The starting design was a 67-residue minibinder with two helices, and it had no reliably predicted position on its target, a DNA ligase D 3'-phosphoesterase domain-containing protein. All structures and effects described here were computed predictions, and none was measured.

Target sequence: MDKKDNRFVVHEHHATRLHWDFRLEMPENPDGSGKIILKSWAVPKGPPDDPKTKRLAMQTPDHPQDYIDFEGTLPEGTYGAGEVIIWDSGTYELETRSDTEYKFTLHGKKLKGSYALFHPKSFGKNQFLFIKHKENQF

Starting binder sequence: SKALERAWAKLDRLYDRFEAALARLLDVKEAGKASKKFLDRLEKFFAKKLRAFLAWDRRIKKRFGLG

Structure prediction before any mutation:
Amino acid sequence: MDKKDNRFVVHEHHATRLHWDFRLEMPENPDGSGKIILKSWAVPKGPPDDPKTKRLAMQTPDHPQDYIDFEGTLPEGTYGAGEVIIWDSGTYELETRSDTEYKFTLHGKKLKGSYALFHPKSFGKNQFLFIKHKENQF
Amino acid sequence: SKALERAWAKLDRLYDRFEAALARLLDVKEAGKASKKFLDRLEKFFAKKLRAFLAWDRRIKKRFGLG
Repeated sequence: MDKKDNRFVVHEHHATRLHWDFRLEMPENPDGSGKIILKSWAVPKGPPDDPKTKRLAMQTPDHPQDYIDFEGTLPEGTYGAGEVIIWDSGTYELETRSDTEYKFTLHGKKLKGSYALFHPKSFGKNQFLFIKHKENQF
Repeated sequence: SKALERAWAKLDRLYDRFEAALARLLDVKEAGKASKKFLDRLEKFFAKKLRAFLAWDRRIKKRFGLG
């Protein structure tokens, strides 16, 4: 368990409809048990770039850890066919993890600062809001 | 395909309006300016609208053979 990496990636996915996939490298289970996987969300308009922007994020199945470095073409006839490009990547610090909320700080080339993925109780099971928090200045 | 492009453009505009309305709802909730009962009703309203939006997205995909 000493080789755990806290990385994130945003894949830009040139499928039939352009979208972005936001992925967090973490243990599959909230208690830290299980293998390291990529918790994943499809973000139709891309991750938020300022605190006023709230994005819909649809949780998708976990991806294998080694997919985090993937770039290339997914073949026609497969799930998610099309070009996949790394749009952003880096490390993150996890603040909160539950079934309804992930809070974290991103250290990407593009995405920096405090963010959350929040599941409103009335929304469908995989429907999250992707939010950037305002920076606290000292 | 121009018909597909028009359908996606309409979906994008509705998506943008939905996100803008949600942003306002979250701002009101954060500011504490509305009752829990009112906010719960608005959240349920937006949940219903999102469900309808996603159903329309699925119909467009089916209509154009996109899965």

Each variant carried one swap in the binder and was compared with the parent sequence, meaning the best design up to that point.

The first variant carried D12N in helix 1, and the predicted result was no appreciable change in binding. The swap removed a negative charge while keeping a side chain of similar size. Neither version had a dependable placement on the target, so contacts could not be compared, and D12 was kept.

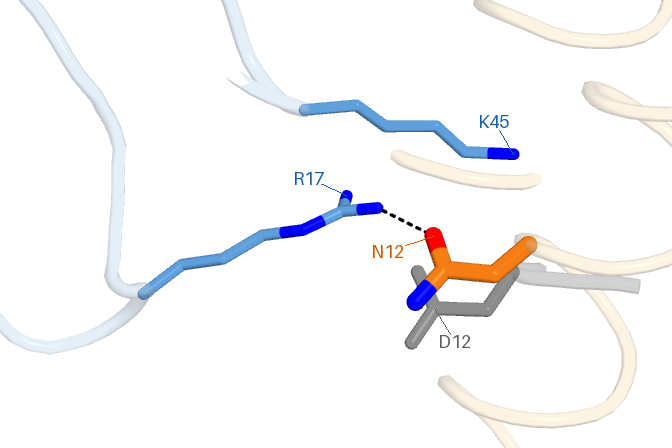
Binder swap D12N, with the old side chain in gray, the new one in orange, and target residues R17 and K45 in blue. Here and below, any dashes link polar atoms that lie close in one sampled model; the text follows the consensus of the predictions, so the two can differ.

For A47G in helix 2, the prediction was weaker binding. The binder's position remained uncertain, leaving no contacts to explain the loss. Glycine lacks alanine's methyl group and tends to destabilize helices, and either difference may have mattered. A47 was retained.

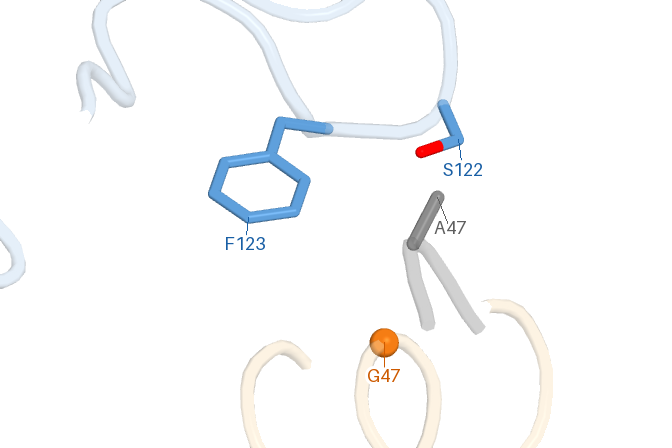
Binder swap A47G, shown with target residues S122 and F123.

With L50H, also in helix 2, the modelled complex seemed more loosely bound. An aliphatic side chain gave way to a more polar ring of a different shape, but the placement was too uncertain to tie the loss to any contact. L50 stayed.

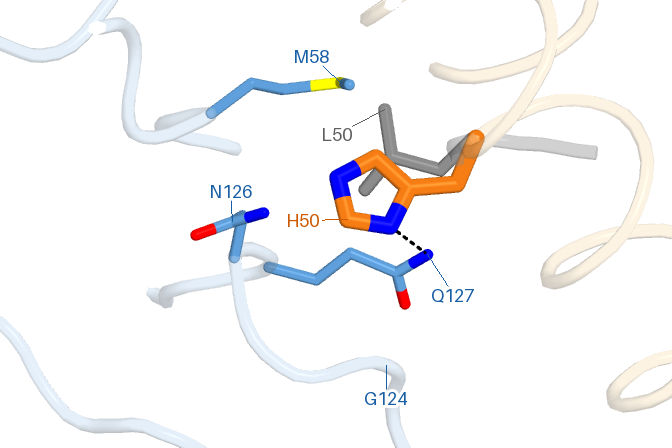
Binder swap L50H, with the old binder laid onto the new pose and target residues M58, G124, N126 and Q127 drawn.

Against the parent sequence, the E43T variant roughly tied on predicted affinity. A long acidic side chain in helix 2 became a short, neutral, branched one. Neither binder settled into a clear position, and the swap was not carried forward.

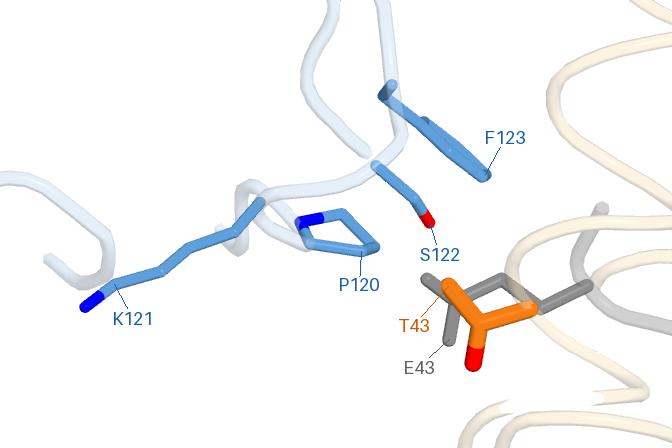
Binder swap E43T, shown with target residues P120, K121, S122 and F123.

Under D16N, predicted binding to the target was about preserved. The new asparagine in helix 1 formed a hydrogen bond to target K45, whereas the parent sequence offered no trustworthy contacts for comparison. The bond brought no evident advantage, and D16 was kept.

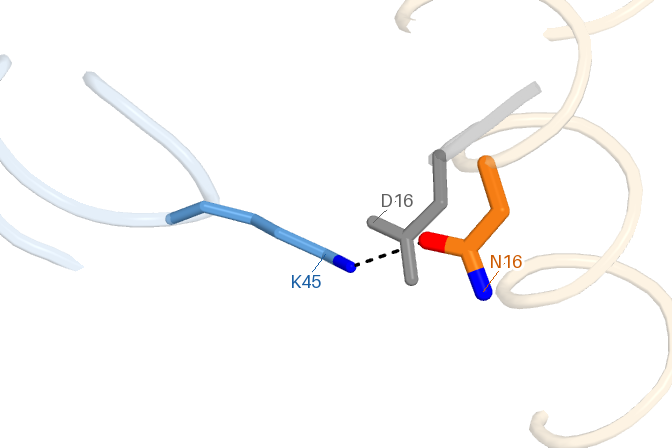
Binder swap D16N, shown with target residue K45.

When the binder took on Y15D, the computed result was a loss of binding. The swap replaced a large aromatic side chain in helix 1 with a small charged one. Losing the ring's surface was a plausible cause, although neither complex was defined well enough to show it. Y15 was retained.

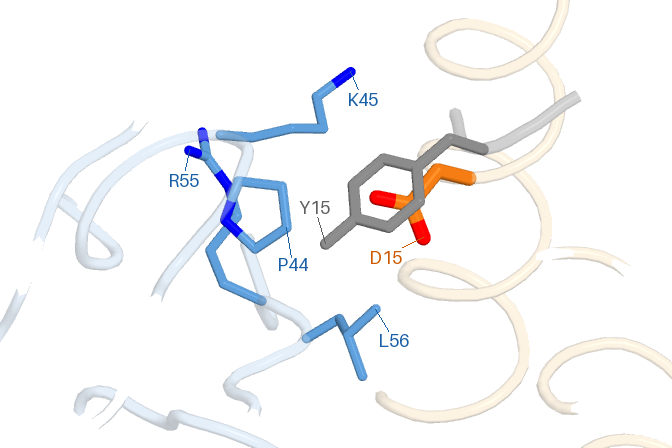
Binder swap Y15D, shown with target residues P44, K45, R55 and L56.

L50F was predicted to make binding weaker. Again there was no firm placement from which to read contacts. Since both histidine and phenylalanine fell short of leucine, this helix 2 position may have preferred a branched aliphatic shape to a flat ring, whatever its polarity. The starting design remained the parent sequence.

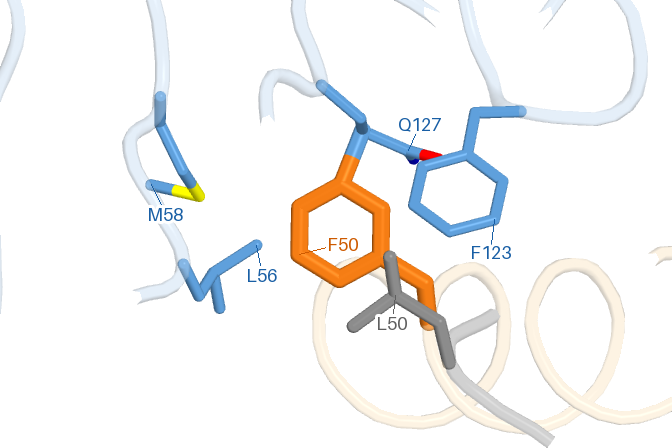
Binder swap L50F, shown with target residues L56, M58, F123 and Q127.

With L26Y in helix 1, the modelled complex seemed far more tightly bound. Where the leucine version had lacked a clear position, this variant docked with Y26 against target K54, in a loop, and L129, in a strand. A tyrosine ring can cover both a leucine and the hydrocarbon stem of a lysine while leaving its hydroxyl exposed to water, which may have helped anchor the binder. The variant became the parent sequence.

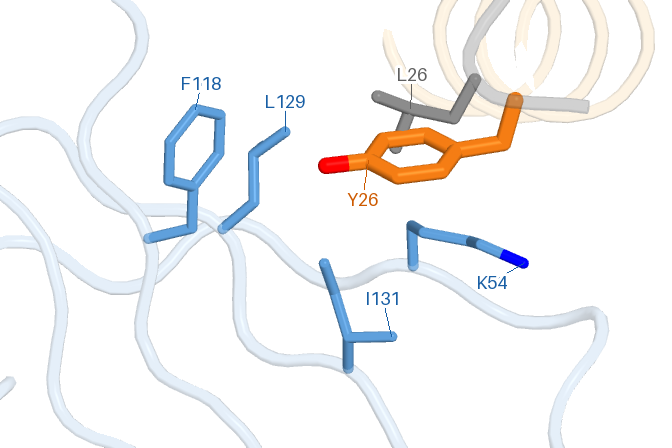
Binder swap L26Y, shown with target residues K54, F118, L129 and I131.

Against this new parent sequence, the D12S variant lost heavily on predicted affinity. Binder D12 had formed salt bridges with target R17 and K45, while serine made no lasting contact, and binder W8 also lost its contact with target T16. New interactions elsewhere did not compensate: binder Y26 met target F118, and binder D27 and D57 paired with target K54 and R17, respectively. The charge at position 12 therefore appeared important once the binder was docked, and D12N may have been neutral earlier because there was no settled interface to disrupt. D12 was kept.

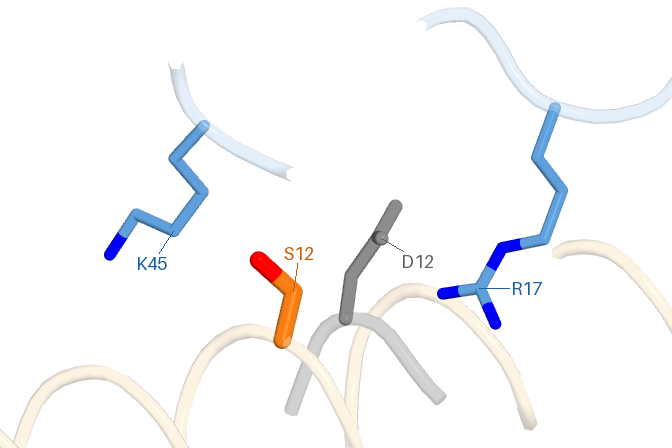
Binder swap D12S, shown with target residues R17 and K45.

Under E19W in helix 1, predicted binding was impaired. Glutamate had formed a salt bridge with target R55, whereas tryptophan lay across target K54, R55, L56 and L129. Binder D27 and D57 again gained salt bridges to target K54 and R17, but binder L54 parted from target M58. The broader contact apparently did not repay the loss of the charge pair, and the swap was dropped.

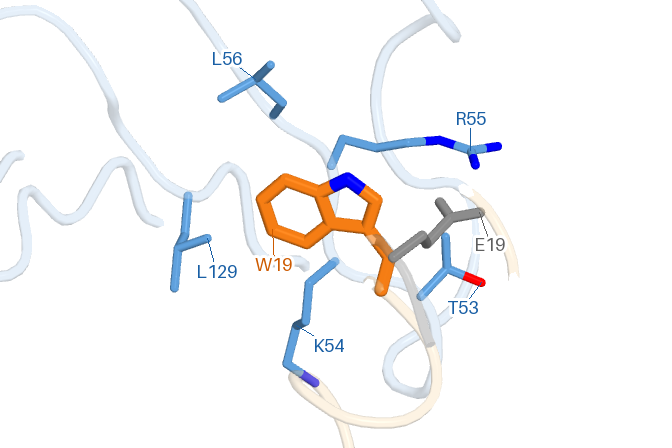
Binder swap E19W, shown with target residues T53, K54, R55, L56 and L129.

Placing E19Y at the same position resulted in a computed loss of binding. Tyrosine rested against target K45 and L56 and hydrogen-bonded to the L56 backbone, and the same salt bridges from binder D27 and D57 appeared. Both aromatic replacements had thus added contacts while giving up the salt bridge to target R55, suggesting that an acid suited this site better than bulk. E19 stayed.

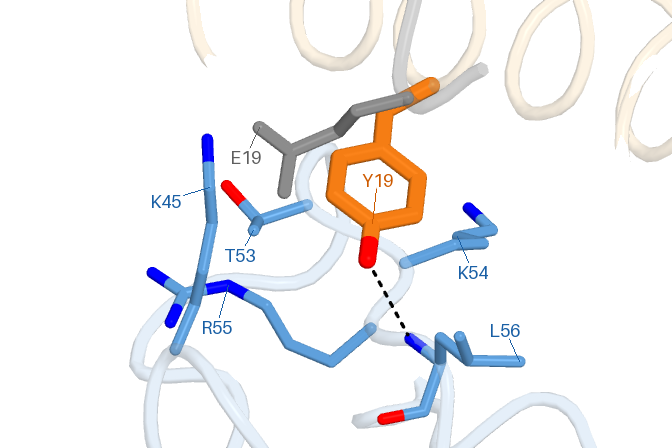
Binder swap E19Y, shown with target residues K45, T53, K54, R55 and L56.

For A47Y, the prediction was weaker binding. Alanine had fitted against target S122 and F123, but tyrosine kept only the S122 contact. One helical turn away, binder E43 lost its packing against target P120 and S122 and its hydrogen bond to the S122 backbone. The large ring probably crowded this target loop. Together with A47G, the result pointed to a need for a small side chain, though more than glycine offers, and A47 was retained.

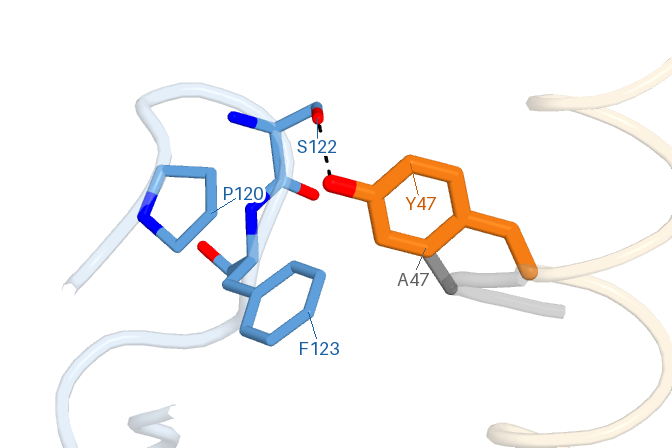
Binder swap A47Y, shown with target residues P120, S122 and F123.

With E43D, the modelled complex seemed far more loosely bound. Glutamate had lain against target P120 and S122 and hydrogen-bonded to both the side chain and backbone of S122. With aspartate, the binder could no longer be placed reliably. The charge was unchanged, so the shorter reach was the likely cause. E43T had also shortened this side chain, but in a design with no established position to lose. E43 was kept.

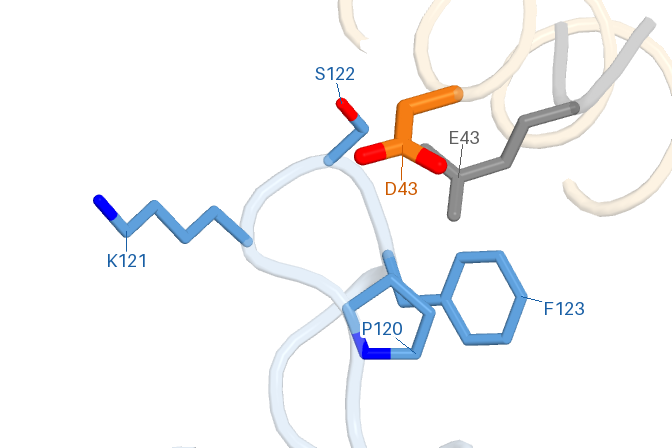
Binder swap E43D, shown with target residues P120, K121, S122 and F123.

Compared with the parent sequence, the L66Q variant lost on predicted affinity. Leucine, in the loop at the binder's C-terminal end, had rested on target T16, whereas glutamine only grazed it. The flexible polar side chain was probably a poorer partner for the threonine's methyl group, and the swap was set aside.

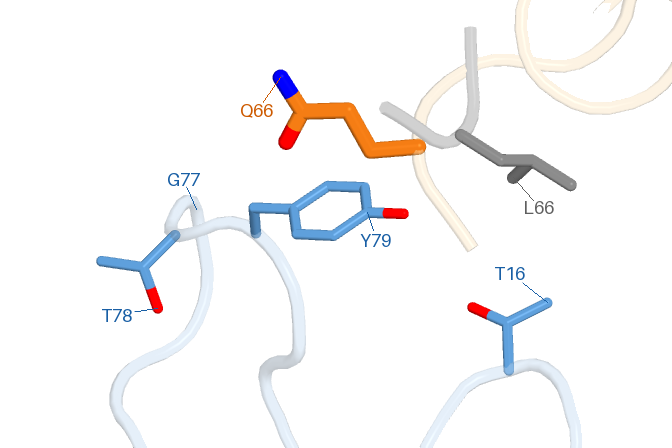
Binder swap L66Q, shown with target residues T16, G77, T78 and Y79.

Under F18Y in helix 1, computed binding was impaired. Phenylalanine had contacted target F123, while tyrosine met target L56 and Q127 in a shifted pose. Binder Y15 gained contact with target P44, and binder E19 traded its salt bridge to target R55 for simple packing there and a hydrogen bond to the target L56 backbone. Binder E43 lost its contact with target P120 and its bond to the S122 backbone. The added hydroxyl may have been hard to accommodate in a nonpolar patch, and F18 stayed.

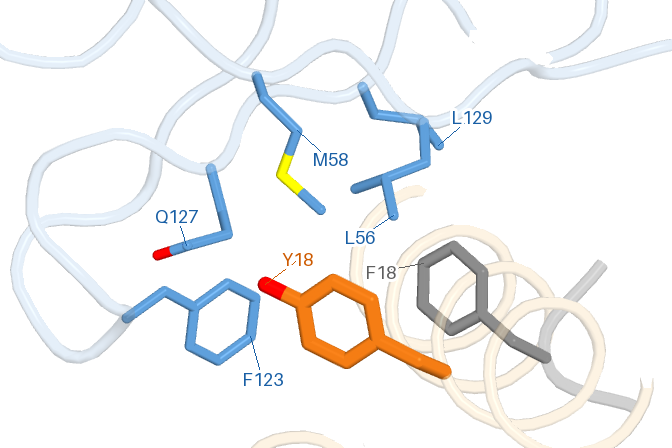
Binder swap F18Y, shown with target residues L56, M58, F123, Q127 and L129.

When the binder took on L66Y, the predicted result was an improvement in binding. Tyrosine sat against target T16 as leucine had, and binder E43 gained a hydrogen bond to the backbone of target K121. The ring may have offered T16 a broader nonpolar face than leucine or glutamine did, although the local contacts alone did not explain the gain. This variant, carrying L26Y and L66Y, became the parent sequence.

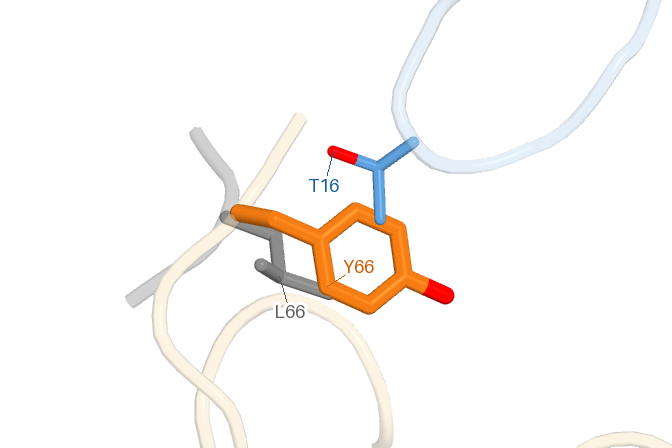
Binder swap L66Y, shown with target residue T16.

D57F in helix 2 was predicted to make binding much weaker. Aspartate had made no consistent contact with the target, and phenylalanine reached target M58, but the binder shifted. The salt bridges from binder D12 to target K45 and from binder E19 to target R55 disappeared, as did the contact of binder L50 with target L56. In exchange, binder D16 formed a salt bridge with target K45, and binder Y15 and E19 leaned on target P44 and R55, respectively. The new hydrophobic contact seemed to have drawn the binder out of a better arrangement, and D57 was kept.

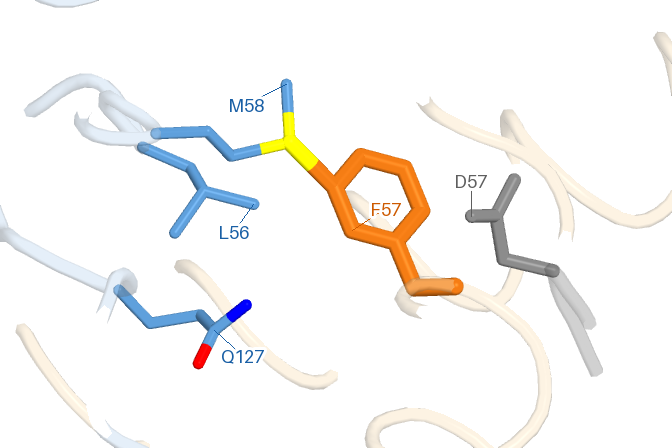
Binder swap D57F, with the old binder laid onto the new pose and target residues L56, M58 and Q127 drawn.

With F46A in helix 2, the modelled complex seemed far more tightly bound. Despite its size, the binder's phenylalanine had only brushed target F123, whereas alanine packed against it. Removing the ring probably gave the target's aromatic side chain room to settle onto the helix. The swap was carried forward.

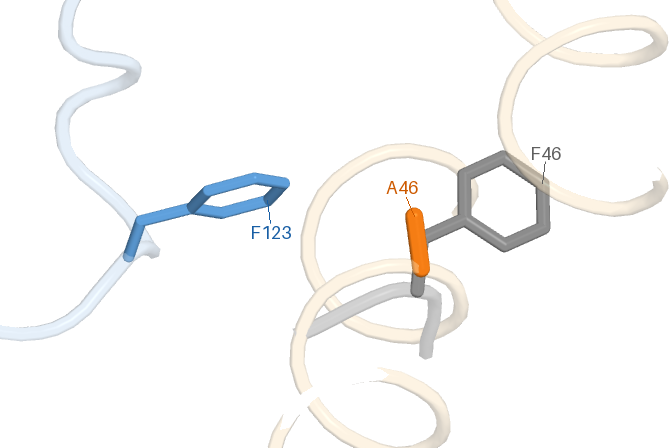
Binder swap F46A, shown with target residue F123.

The best design overall combined L26Y, F46A and L66Y. Its predicted binding was far stronger than that of the starting design, and its interface was modelled with confidence.

Final binder sequence: SKALERAWAKLDRLYDRFEAALARLYDVKEAGKASKKFLDRLEKFAAKKLRAFLAWDRRIKKRFGYG

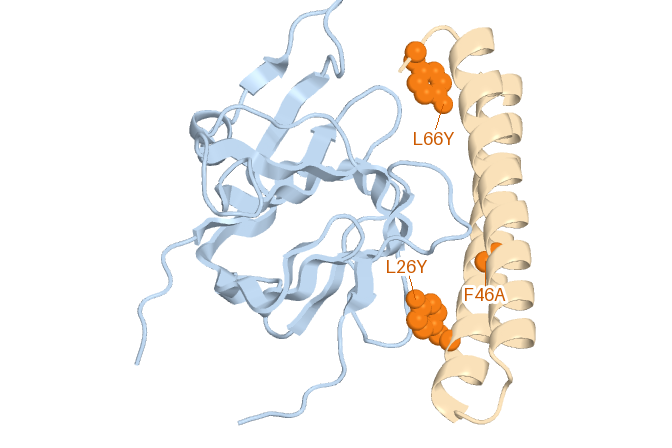
The whole final complex, with the target in pale blue, the binder in pale orange, and the side chains changed by L26Y, F46A and L66Y as orange spheres.

Taken together, the predictions favored a binder that paired acidic side chains with the target's basic residues and fitted its nonpolar surface closely. On helix 1, this meant binder D12 facing target R17 and K45, and binder E19 facing target R55. It also meant a tyrosine at position 26 over target K54, L129 and I131, and a phenylalanine at 18 against target F123. Binder Y15, preferred over aspartate, lay against target K45 and L56 and hydrogen-bonded to the L56 backbone. In the binder's terminal loop, tyrosine at 66 was the best partner tried for target T16.

On helix 2, the predictions favored a glutamate at 43, long enough to reach target P120 and S122, and alanines at 46 and 47 that left room for target F123. Leucine was preferred at 50, against target L56, F123 and Q127. Binder W8, L22, F53 and L54 supplied further packing, but their preferences were not tested. The changes to avoid, on these predictions, were removing the acids at 12 or 19 or shortening the one at 43 in a docked binder, placing rings at 46, 47, 50 or 57, using glycine at 47, and introducing a hydroxyl at 18 or glutamine at 66.